# Mutations in a minibinder against the Tol-Pal peptidoglycan-associated lipoprotein

The target is the Tol-Pal system peptidoglycan-associated lipoprotein from Arcobacteraceae.

Target sequence: MKKLGLYSLLVIGLLFTAGCSQKEVDANNSAKGSEDSAQTTSTDGVKEGTILEKSEKGSYYNIAGERVFIENVYFDYDKFTLTNENREKAVNNAKKLSKVEAGTTVVVYGNADERGSDEYNYALALKRANAVKNILVNNGVKANITIKSLGESNPVCTEQTESCWSKNRRVEQELEK

Starting 72-residue minibinder: GLLDLDNPEDVRQFEKLKRMLDSEEFREALIEPQPGSGEFTEEDIRRLREAPDSETIARLFREFLRRAKRAA

Computed backbone of the complex, before any changes:
């Protein structure tokens, strides 16, 4: 997962990471071609919607023959409404996902941080997923969209700190084959 | 952990859960069949659909999650 998530490691400058077979990309760190190569990594033979890489803040998918980043959408504590910043992420995801064929399914997973009861966190996470689904529908996504709650059961980190909790208060959007 | 309705703080969380379920759109999203989920059975979904109010839905939801947790 570190594909480079990279960024900072590398000076990342963001580098676009990486398609990253890590090895090739790192070898070309000095050249923009490396980044272009990673961004344009061939998807020949790769099925529409196949996950290409996971990173901390989202995942790359094969959409319409291109490697496309679908970013996670984050929420404040105990909220299922979106900040302007995170609403923009969901709208940008919808524009990218509008290229997905109608027969593909997008599963929208809601997550919560550890605080609170299991039952409450399941409902809160489902409400977060529903908020993102509504944005996708309202912005022209033609794929089938389903929602699923993971409550607090799928953390990306387990420290009892705000920096970890904020990473867990998220919605992920996955394409199903 | 699971809600303990003998605990006043957990009762407050249960009340918040009931308020979230006041949204008809959200109640429908909660009870729609979810692909690949093994957490709720078809009977669970039927009971949620037939529930008369958000308090009943919240109590069933608590029951189903407690059952799923014990089985895990």
């Amino acid at each position: 997962m570190k594909k480079l998530g990279l960024y900072s490691l590398l000076v990342i400058g963001l580098l676009f990471t990486a398609g990253c077979s890590q090895k090739e990309v790192d070898a070309n760190n000095s050249a923009k071609g490396s980044e272009d190569s990673a961004q344009t990594t061939s998807t020949d033979g790769v099925k529409e919607g196949t996950i290409l890489e996971k990173s901390e803040k989202g995942s790359y998918y094969n959409i319409a023959g291109e490697r496309v980043f679908i970013e996670n959408v984050y929420f404040d504590y105990d909220k299922f409404t979106l900040t302007n910043e995170n609403r923009e992420k969901a709208v940008n995801n919808a524009k990218k996902l509008s290229k997905v064929e109608a027969g593909t399914t997008v599963v929208v997973y809601g997550n919560a941080d550890e605080r609170g009861s299991d039952e409450y966190n399941y409902a809160l996470a489902l409400k977060r997923a529903n908020a993102v689904k509504n944005i996708l529908v309202n912005n022209g996504v033609k794929a089938n969209i389903t929602i699923k709650s993971l409550g607090e059961s799928n953390p990306v980190c387990t420290e009892q700190t705000e920096s970890c909790w904020s990473k867990n208060r998220r919605v992920e959007q996955e394409l199903e084959k | 952990g699971l809600l303990d309705l003998d605990n006043p703080e957990d009762v407050r969380q249960f009340e918040k859960l009931k308020r979230m379920l006041d949204s008809e759109e959200f109640r429908e999203a909660l009870i729609e069949p979810q692909p690949g989920s093994g957490e709720f059975t078809e009977e669970d979904i039927r009971r949620l659909r037939e529930a008369p109010d958000s308090e009943t839905i919240a109590r069933l939801f608590r029951e189903f999650l407690r059952r799923a947790k014990r089985a895990a």

All structures and binding effects described here come from computation rather than experiment.

## K16→D + L65→H

The predicted effect of K16→D + L65→H is strongly negative, so the starting sequence remains the working design. Binder K16, in helix 1, forms a salt bridge with target D78 and rests against Y120, while binder L65, in helix 4, lies against target E119 and Y122. The variant cannot be placed reliably on the target. Aspartate would plausibly repel D78, and histidine would make a nonpolar contact more polar, but their effects cannot be separated.

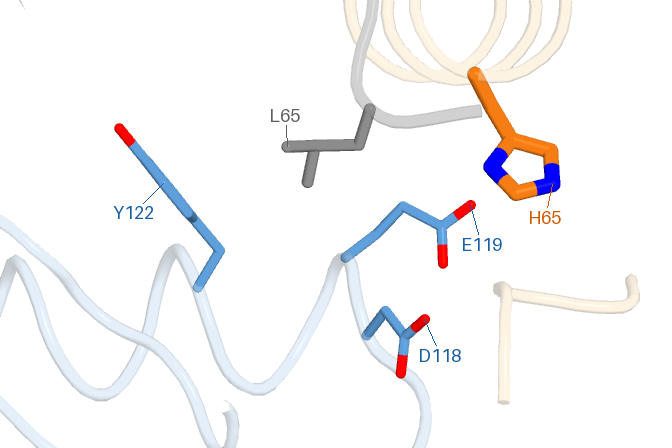
L65→H overlaid on the earlier pose, with the old side chain gray, the new one orange, and target D118, E119 and Y122 blue. Each close-up shows one of several predicted models, with close polar atoms joined by dashes; the text follows the consensus of the predictions, so the two can differ.

## R62→M

R62→M comes out ahead in the prediction and enters the working design. The helix 4 arginine lies against target E119 without forming a salt bridge, and methionine keeps that contact. Binder L17 gains contacts with target E119 and Y120, while binder L2 loses E119. The position appears to need a flexible packing surface more than a positive charge.

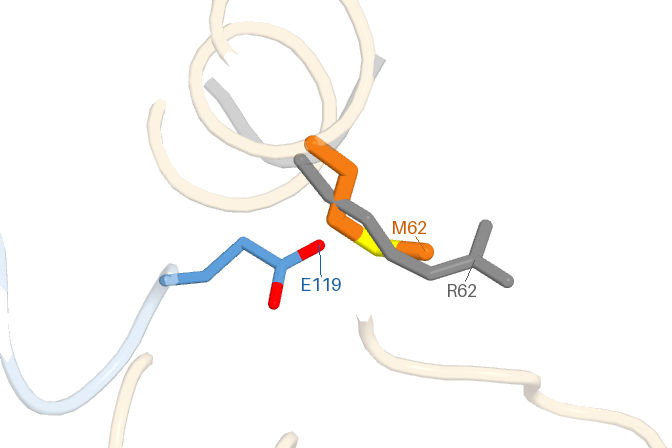
R62→M beside target E119.

## L2→F + L17→A + E39→D + F61→H

This variant is a much poorer predicted binder and is discarded. In the working design, L2 contacts target D118, L17 meets target E119 and Y120, loop residue E39 hydrogen-bonds to target Y122, and F61 covers target Y122 and A123. No dependable complex emerges after mutation. Reduced nonpolar surface at 17 and 61, or a shorter reach at 39, could contribute.

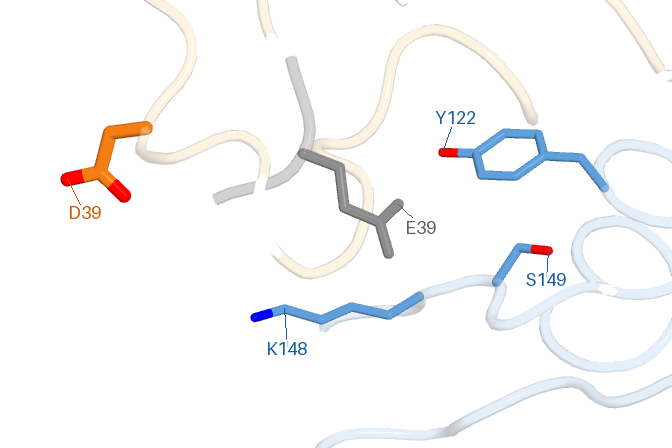
E39→D overlaid on the earlier pose, with target Y122, K148 and S149.

## L3→E

L3→E comes out behind in the prediction and is not kept. In the binder's N-terminal loop, L3 nestles against target S117 and E119 and makes a backbone hydrogen bond to E119. Glutamate holds no lasting contact, the binder shifts, and its G1 loses the hydrogen bonds to target D118. A negative charge beside two target acids probably pushes the loop away.

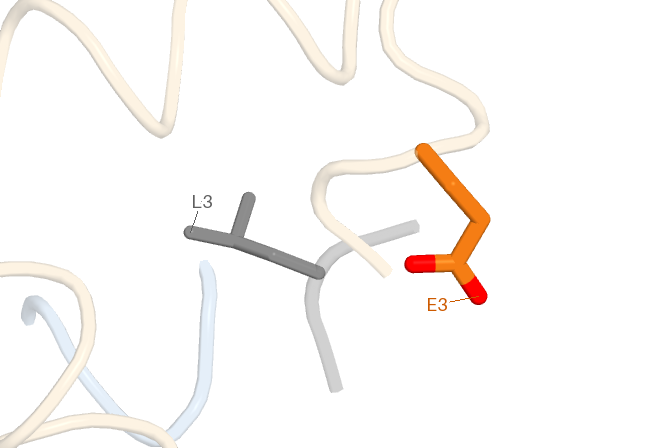
L3→E with the old binder overlaid on the new pose and no target residue close enough to draw.

## G1→H + L3→K + L21→V + L30→Y

Together these mutations have a large negative predicted effect, and none is retained. Beforehand, binder G1 and L3 hold the target's S117–E119 stretch, L21 grazes target A123, and L30 in helix 2 contacts target L126. The variant has no credible placement. A disturbed N-terminal loop or crowding by the tyrosine could be responsible.

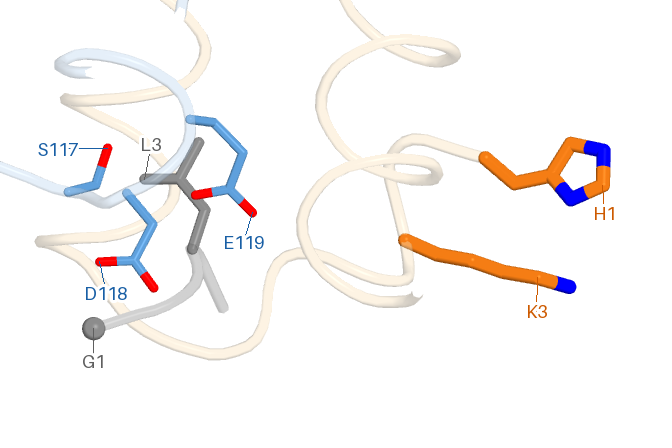
G1→H + L3→K overlaid on the earlier pose, with target S117, D118 and E119.

## A29→M + G36→D

A29→M + G36→D is a better predicted binder and becomes the working design. In helix 2, A29 scarcely reaches target N130 and I147, whereas methionine settles against both and against target K127. The pose moves, and binder L30 loses its contact with target L126. Loop position 36 has no persistent contact as either residue, so added packing by the longer side chain at 29 is the likelier explanation, although this pair does not isolate it.

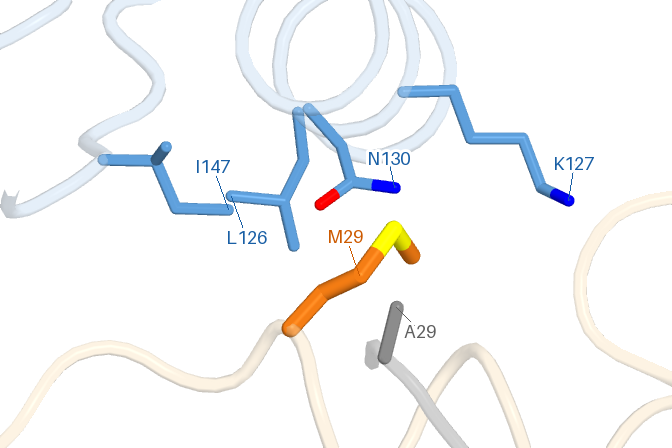
A29→M among target L126, K127, N130 and I147.

## K16→F + S37→W + F40→L + T41→V

The prediction puts this variant behind the working design, which stays unchanged. Binder F16 still meets target Y120 but cannot replace the salt bridge to D78. In the binder's long loop, W37 gains a contact with target Y122 as position 40 loses one, and position 41 stays off the interface. The shifted pose adds some contacts elsewhere. The lost charge pair may outweigh these gains.

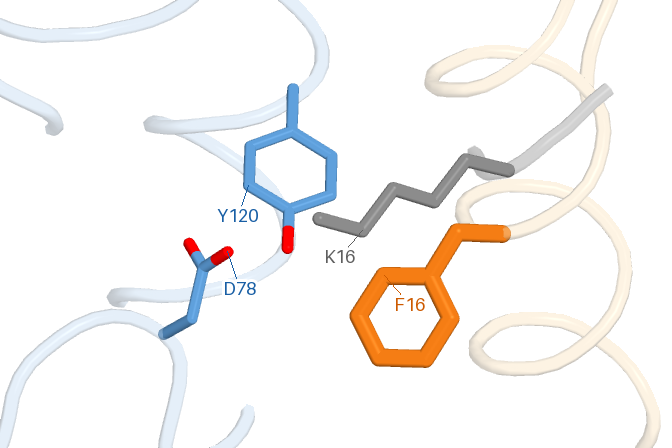
K16→F with target D78 and Y120.

## Q13→H

The predicted effect of Q13→H is negative, so glutamine stays. From helix 1, Q13 hydrogen-bonds to the backbone of target S117, while histidine only brushes target G116, S117 and Y120. As the pose shifts, binder M20 loses its backbone hydrogen bond to target K127, and binder D36 approaches the like-charged target E176. The rigid ring probably cannot reproduce the hydrogen-bond geometry of the flexible amide side chain.

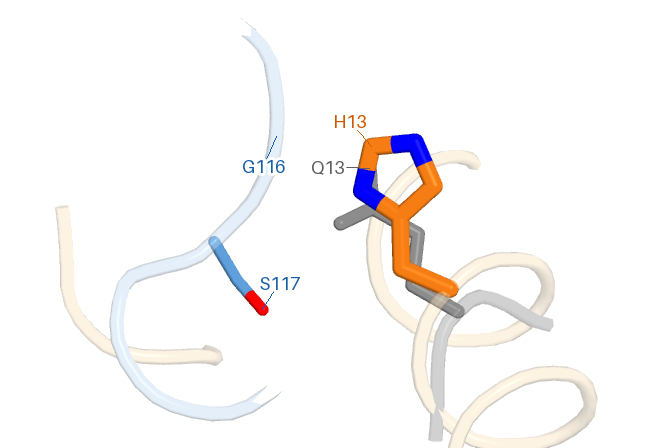
Q13→H beside target G116 and S117.

## S23→D + P33→E + K69→R

This combination comes out ahead in the prediction, and all three mutations are carried forward. None of the replaced residues holds a stable target contact in the preceding design. In the adjusted pose, binder D23 lightly touches target K127, and E33 makes a backbone hydrogen bond to target Y122 while lying against L126 and I147. Binder R69, in helix 4, forms a salt bridge with target D118. Binder Q13 also gains contacts, though L17 and M20 lose some. Charge complementarity and broader packing may both help.

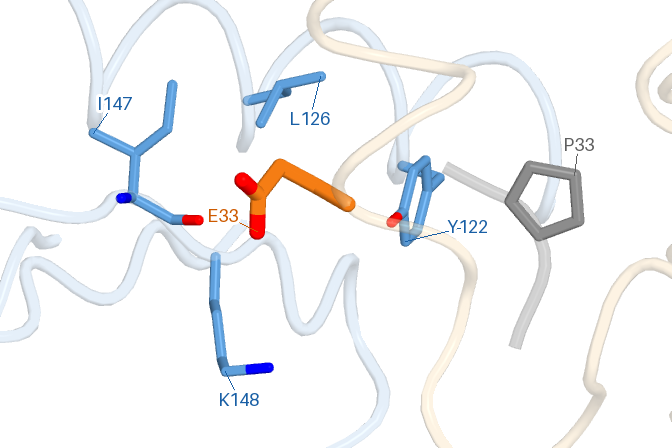
P33→E with the old binder overlaid on the new pose, near target Y122, L126, I147 and K148.

## G1→D + Q13→H + L17→E + F61→A

These mutations yield a far poorer predicted binder and are dropped. The variant has no trustworthy pose, so only the earlier contacts offer clues. Acids at binder positions 1 and 17 would sit near target D118 and E119, and alanine removes the F61 ring from target E119 and Y122. Q13→H, already unfavorable alone, also replaces a hydrogen-bond partner of target S117.

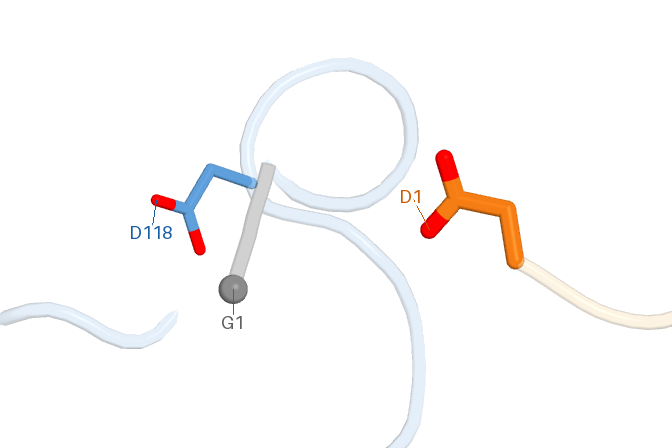
G1→D overlaid on the earlier pose, beside target D118.

## L2→E + L3→F + F26→V

L2→E + L3→F + F26→V falls far behind in the prediction and is set aside. Binder L2 rests against target D118 and E119, which glutamate only skims, while F3 preserves the contacts of L3. In helix 2, F26 spans target A123, L126 and K127, but valine reaches only K127. The pose shifts, and a new salt bridge from binder R66 to target E119 apparently cannot offset the lost packing.

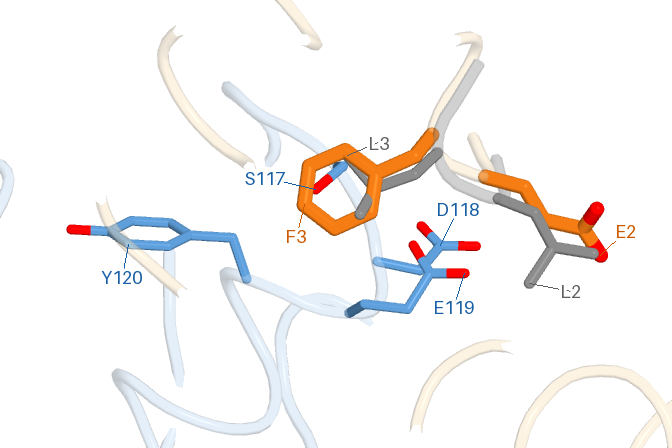
L2→E + L3→F with the old binder overlaid on the new pose, near target S117, D118, E119 and Y120.

## L2→F + L17→R + L30→G

The predicted effect is strongly negative, leaving the working design as it is. There, L2 contacts target D118 and E119, L17 sits at the fringe of the interface, and L30 now lies against target Y122 and L126. The variant finds no reliable binding mode. Glycine removes a nonpolar side chain and may loosen helix 2, while the larger residues at 2 and 17 may fit badly.

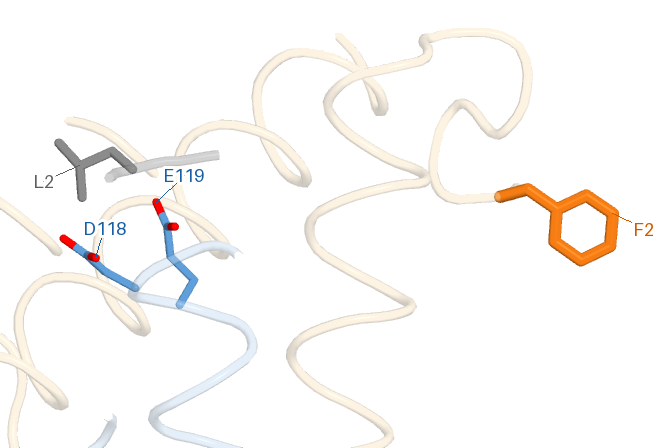
L2→F overlaid on the earlier pose, with target D118 and E119.

## N7→D + F40→Y + I57→F + L65→M

This variant is a better predicted binder and takes over as the working design. Binder positions 7, 40 and 57 make no sustained target contact before or after, and M65 lies against target D118 and E119 just as leucine does. The contacts do not explain the gain.

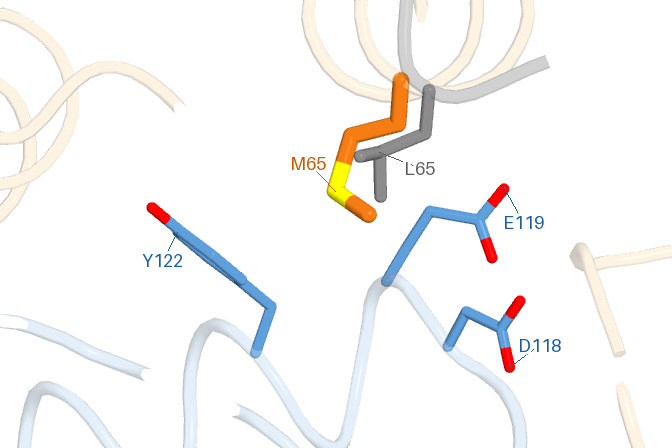
L65→M with target D118, E119 and Y122.

## E33→A + P35→K

E33→A + P35→K comes out about level in the prediction and is not adopted. Alanine keeps the contact with target L126 but gives up that with K148, along with hydrogen bonds to target Y122 and the S149 backbone. Position 35 loses a glancing contact with Y122, and a salt bridge that binder D23 has formed with target K127 disappears. These polar interactions seem to contribute little, unless the lysine compensates in some unseen way.

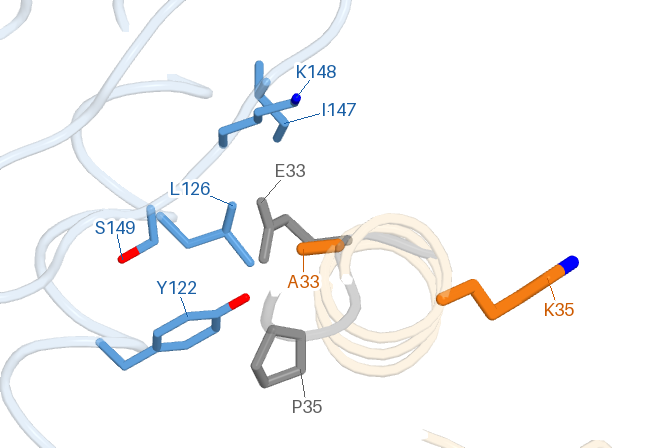
E33→A + P35→K with target Y122, L126, I147, K148 and S149.

## L2→P + L3→F + Q13→R + F26→V

A much poorer predicted binder results, and the mutations are not retained. Binder P2 only grazes the target's S117–E119 stretch, and F3 keeps its backbone hydrogen bond to E119 but no longer packs against it. Binder R13 contacts target G116 and Y120 without glutamine's hydrogen bonds to S117. Binder V26 again loses target A123 and L126. Both variants containing F26→V fare badly, which suggests that the ring matters, but both also alter positions 2 and 3.

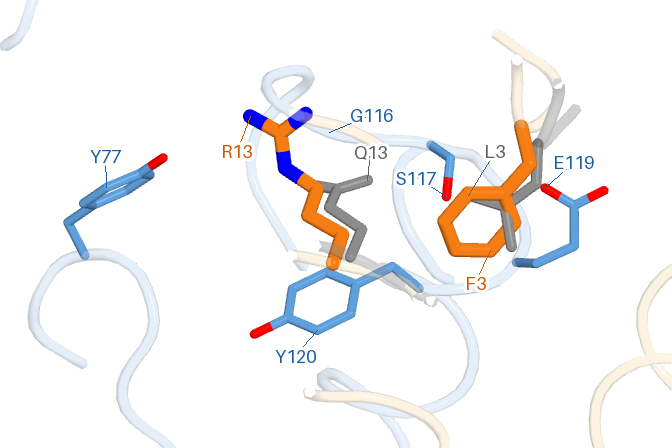
L3→F + Q13→R with target Y77, G116, S117, E119 and Y120.

## D36→R

The predicted effect of D36→R is roughly neutral, and aspartate is kept. Binder D36 has no regular partner on the target, and arginine only just reaches target L150 and S153. Tolerance of a charge reversal suggests that this loop position lies outside the functional interface.

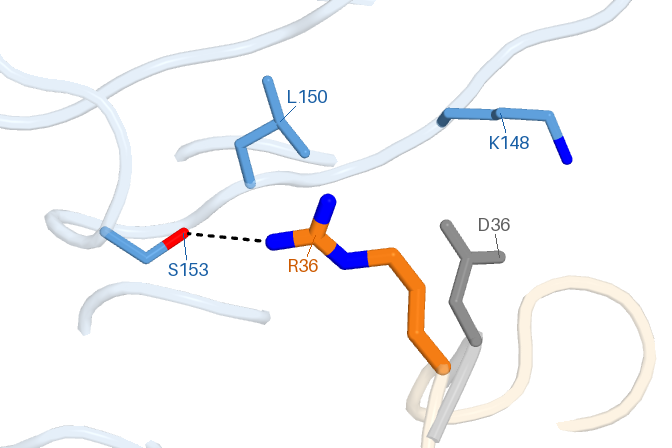
D36→R near target K148, L150 and S153.

## D36→G

D36→G is about as good a predicted binder as the working design, which keeps D36. Neither residue engages the target. Because this mutation restores the starting glycine at no apparent cost, it supports the inference that M29 accounts for the earlier gain from A29→M + G36→D.

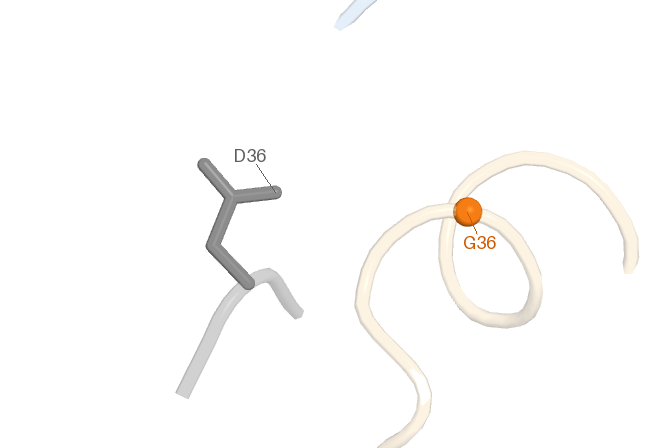
D36→G with the old binder overlaid on the new pose and no target residue close enough to draw.

## The final design and what the target favors

The best design carries N7→D + S23→D + A29→M + P33→E + G36→D + F40→Y + I57→F + R62→M + L65→M + K69→R. It comes out far ahead of the starting design in the prediction, with a confidently modelled interface.

Final sequence: GLLDLDDPEDVRQFEKLKRMLDDEEFREMLIEEQPDSGEYTEEDIRRLREAPDSETFARLFMEFMRRARRAA

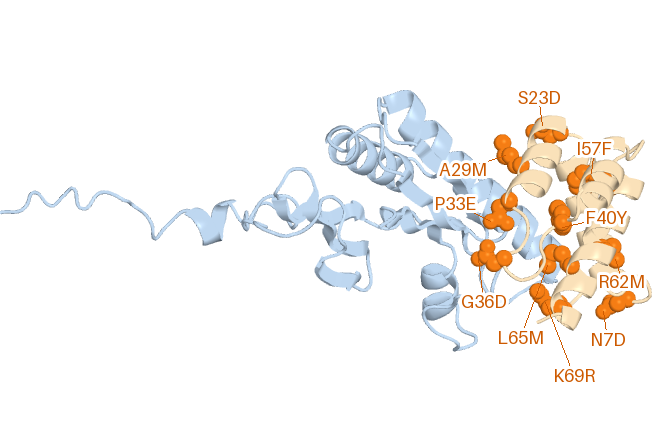
The final complex, with the target pale blue, the binder pale orange, and side chains that differ from the start as orange spheres.

The predictions favor a binder that holds the target's G116–Y120 segment through hydrogen bonds and mostly uncharged packing. Binder G1 and L3 supply backbone hydrogen bonds, leucines at 2 and 3 supply nonpolar surface, and the Q13 amide pairs with target S117. From helix 4, F61, M62 and M65 gather around target E119. Binder K16 and R69 add positive charges where they can form salt bridges, with target D78 and D118 respectively.

Along the target's Y120–N130 helical face, the predictions favor sizeable hydrophobic side chains, here binder M20, F26, M29 and L30, although support for each comes from contacts or combined mutations. Position 36 is permissive, and the polar contacts of binder D23 and E33 appear dispensable.

The clearest changes to avoid, each unfavorable alone in the predictions, are glutamate at binder position 3 and histidine at 13. The combined variants also argue against placing acids near target D78, D118 or E119, and against shrinking the nonpolar side chains at binder positions 26, 30 and 61.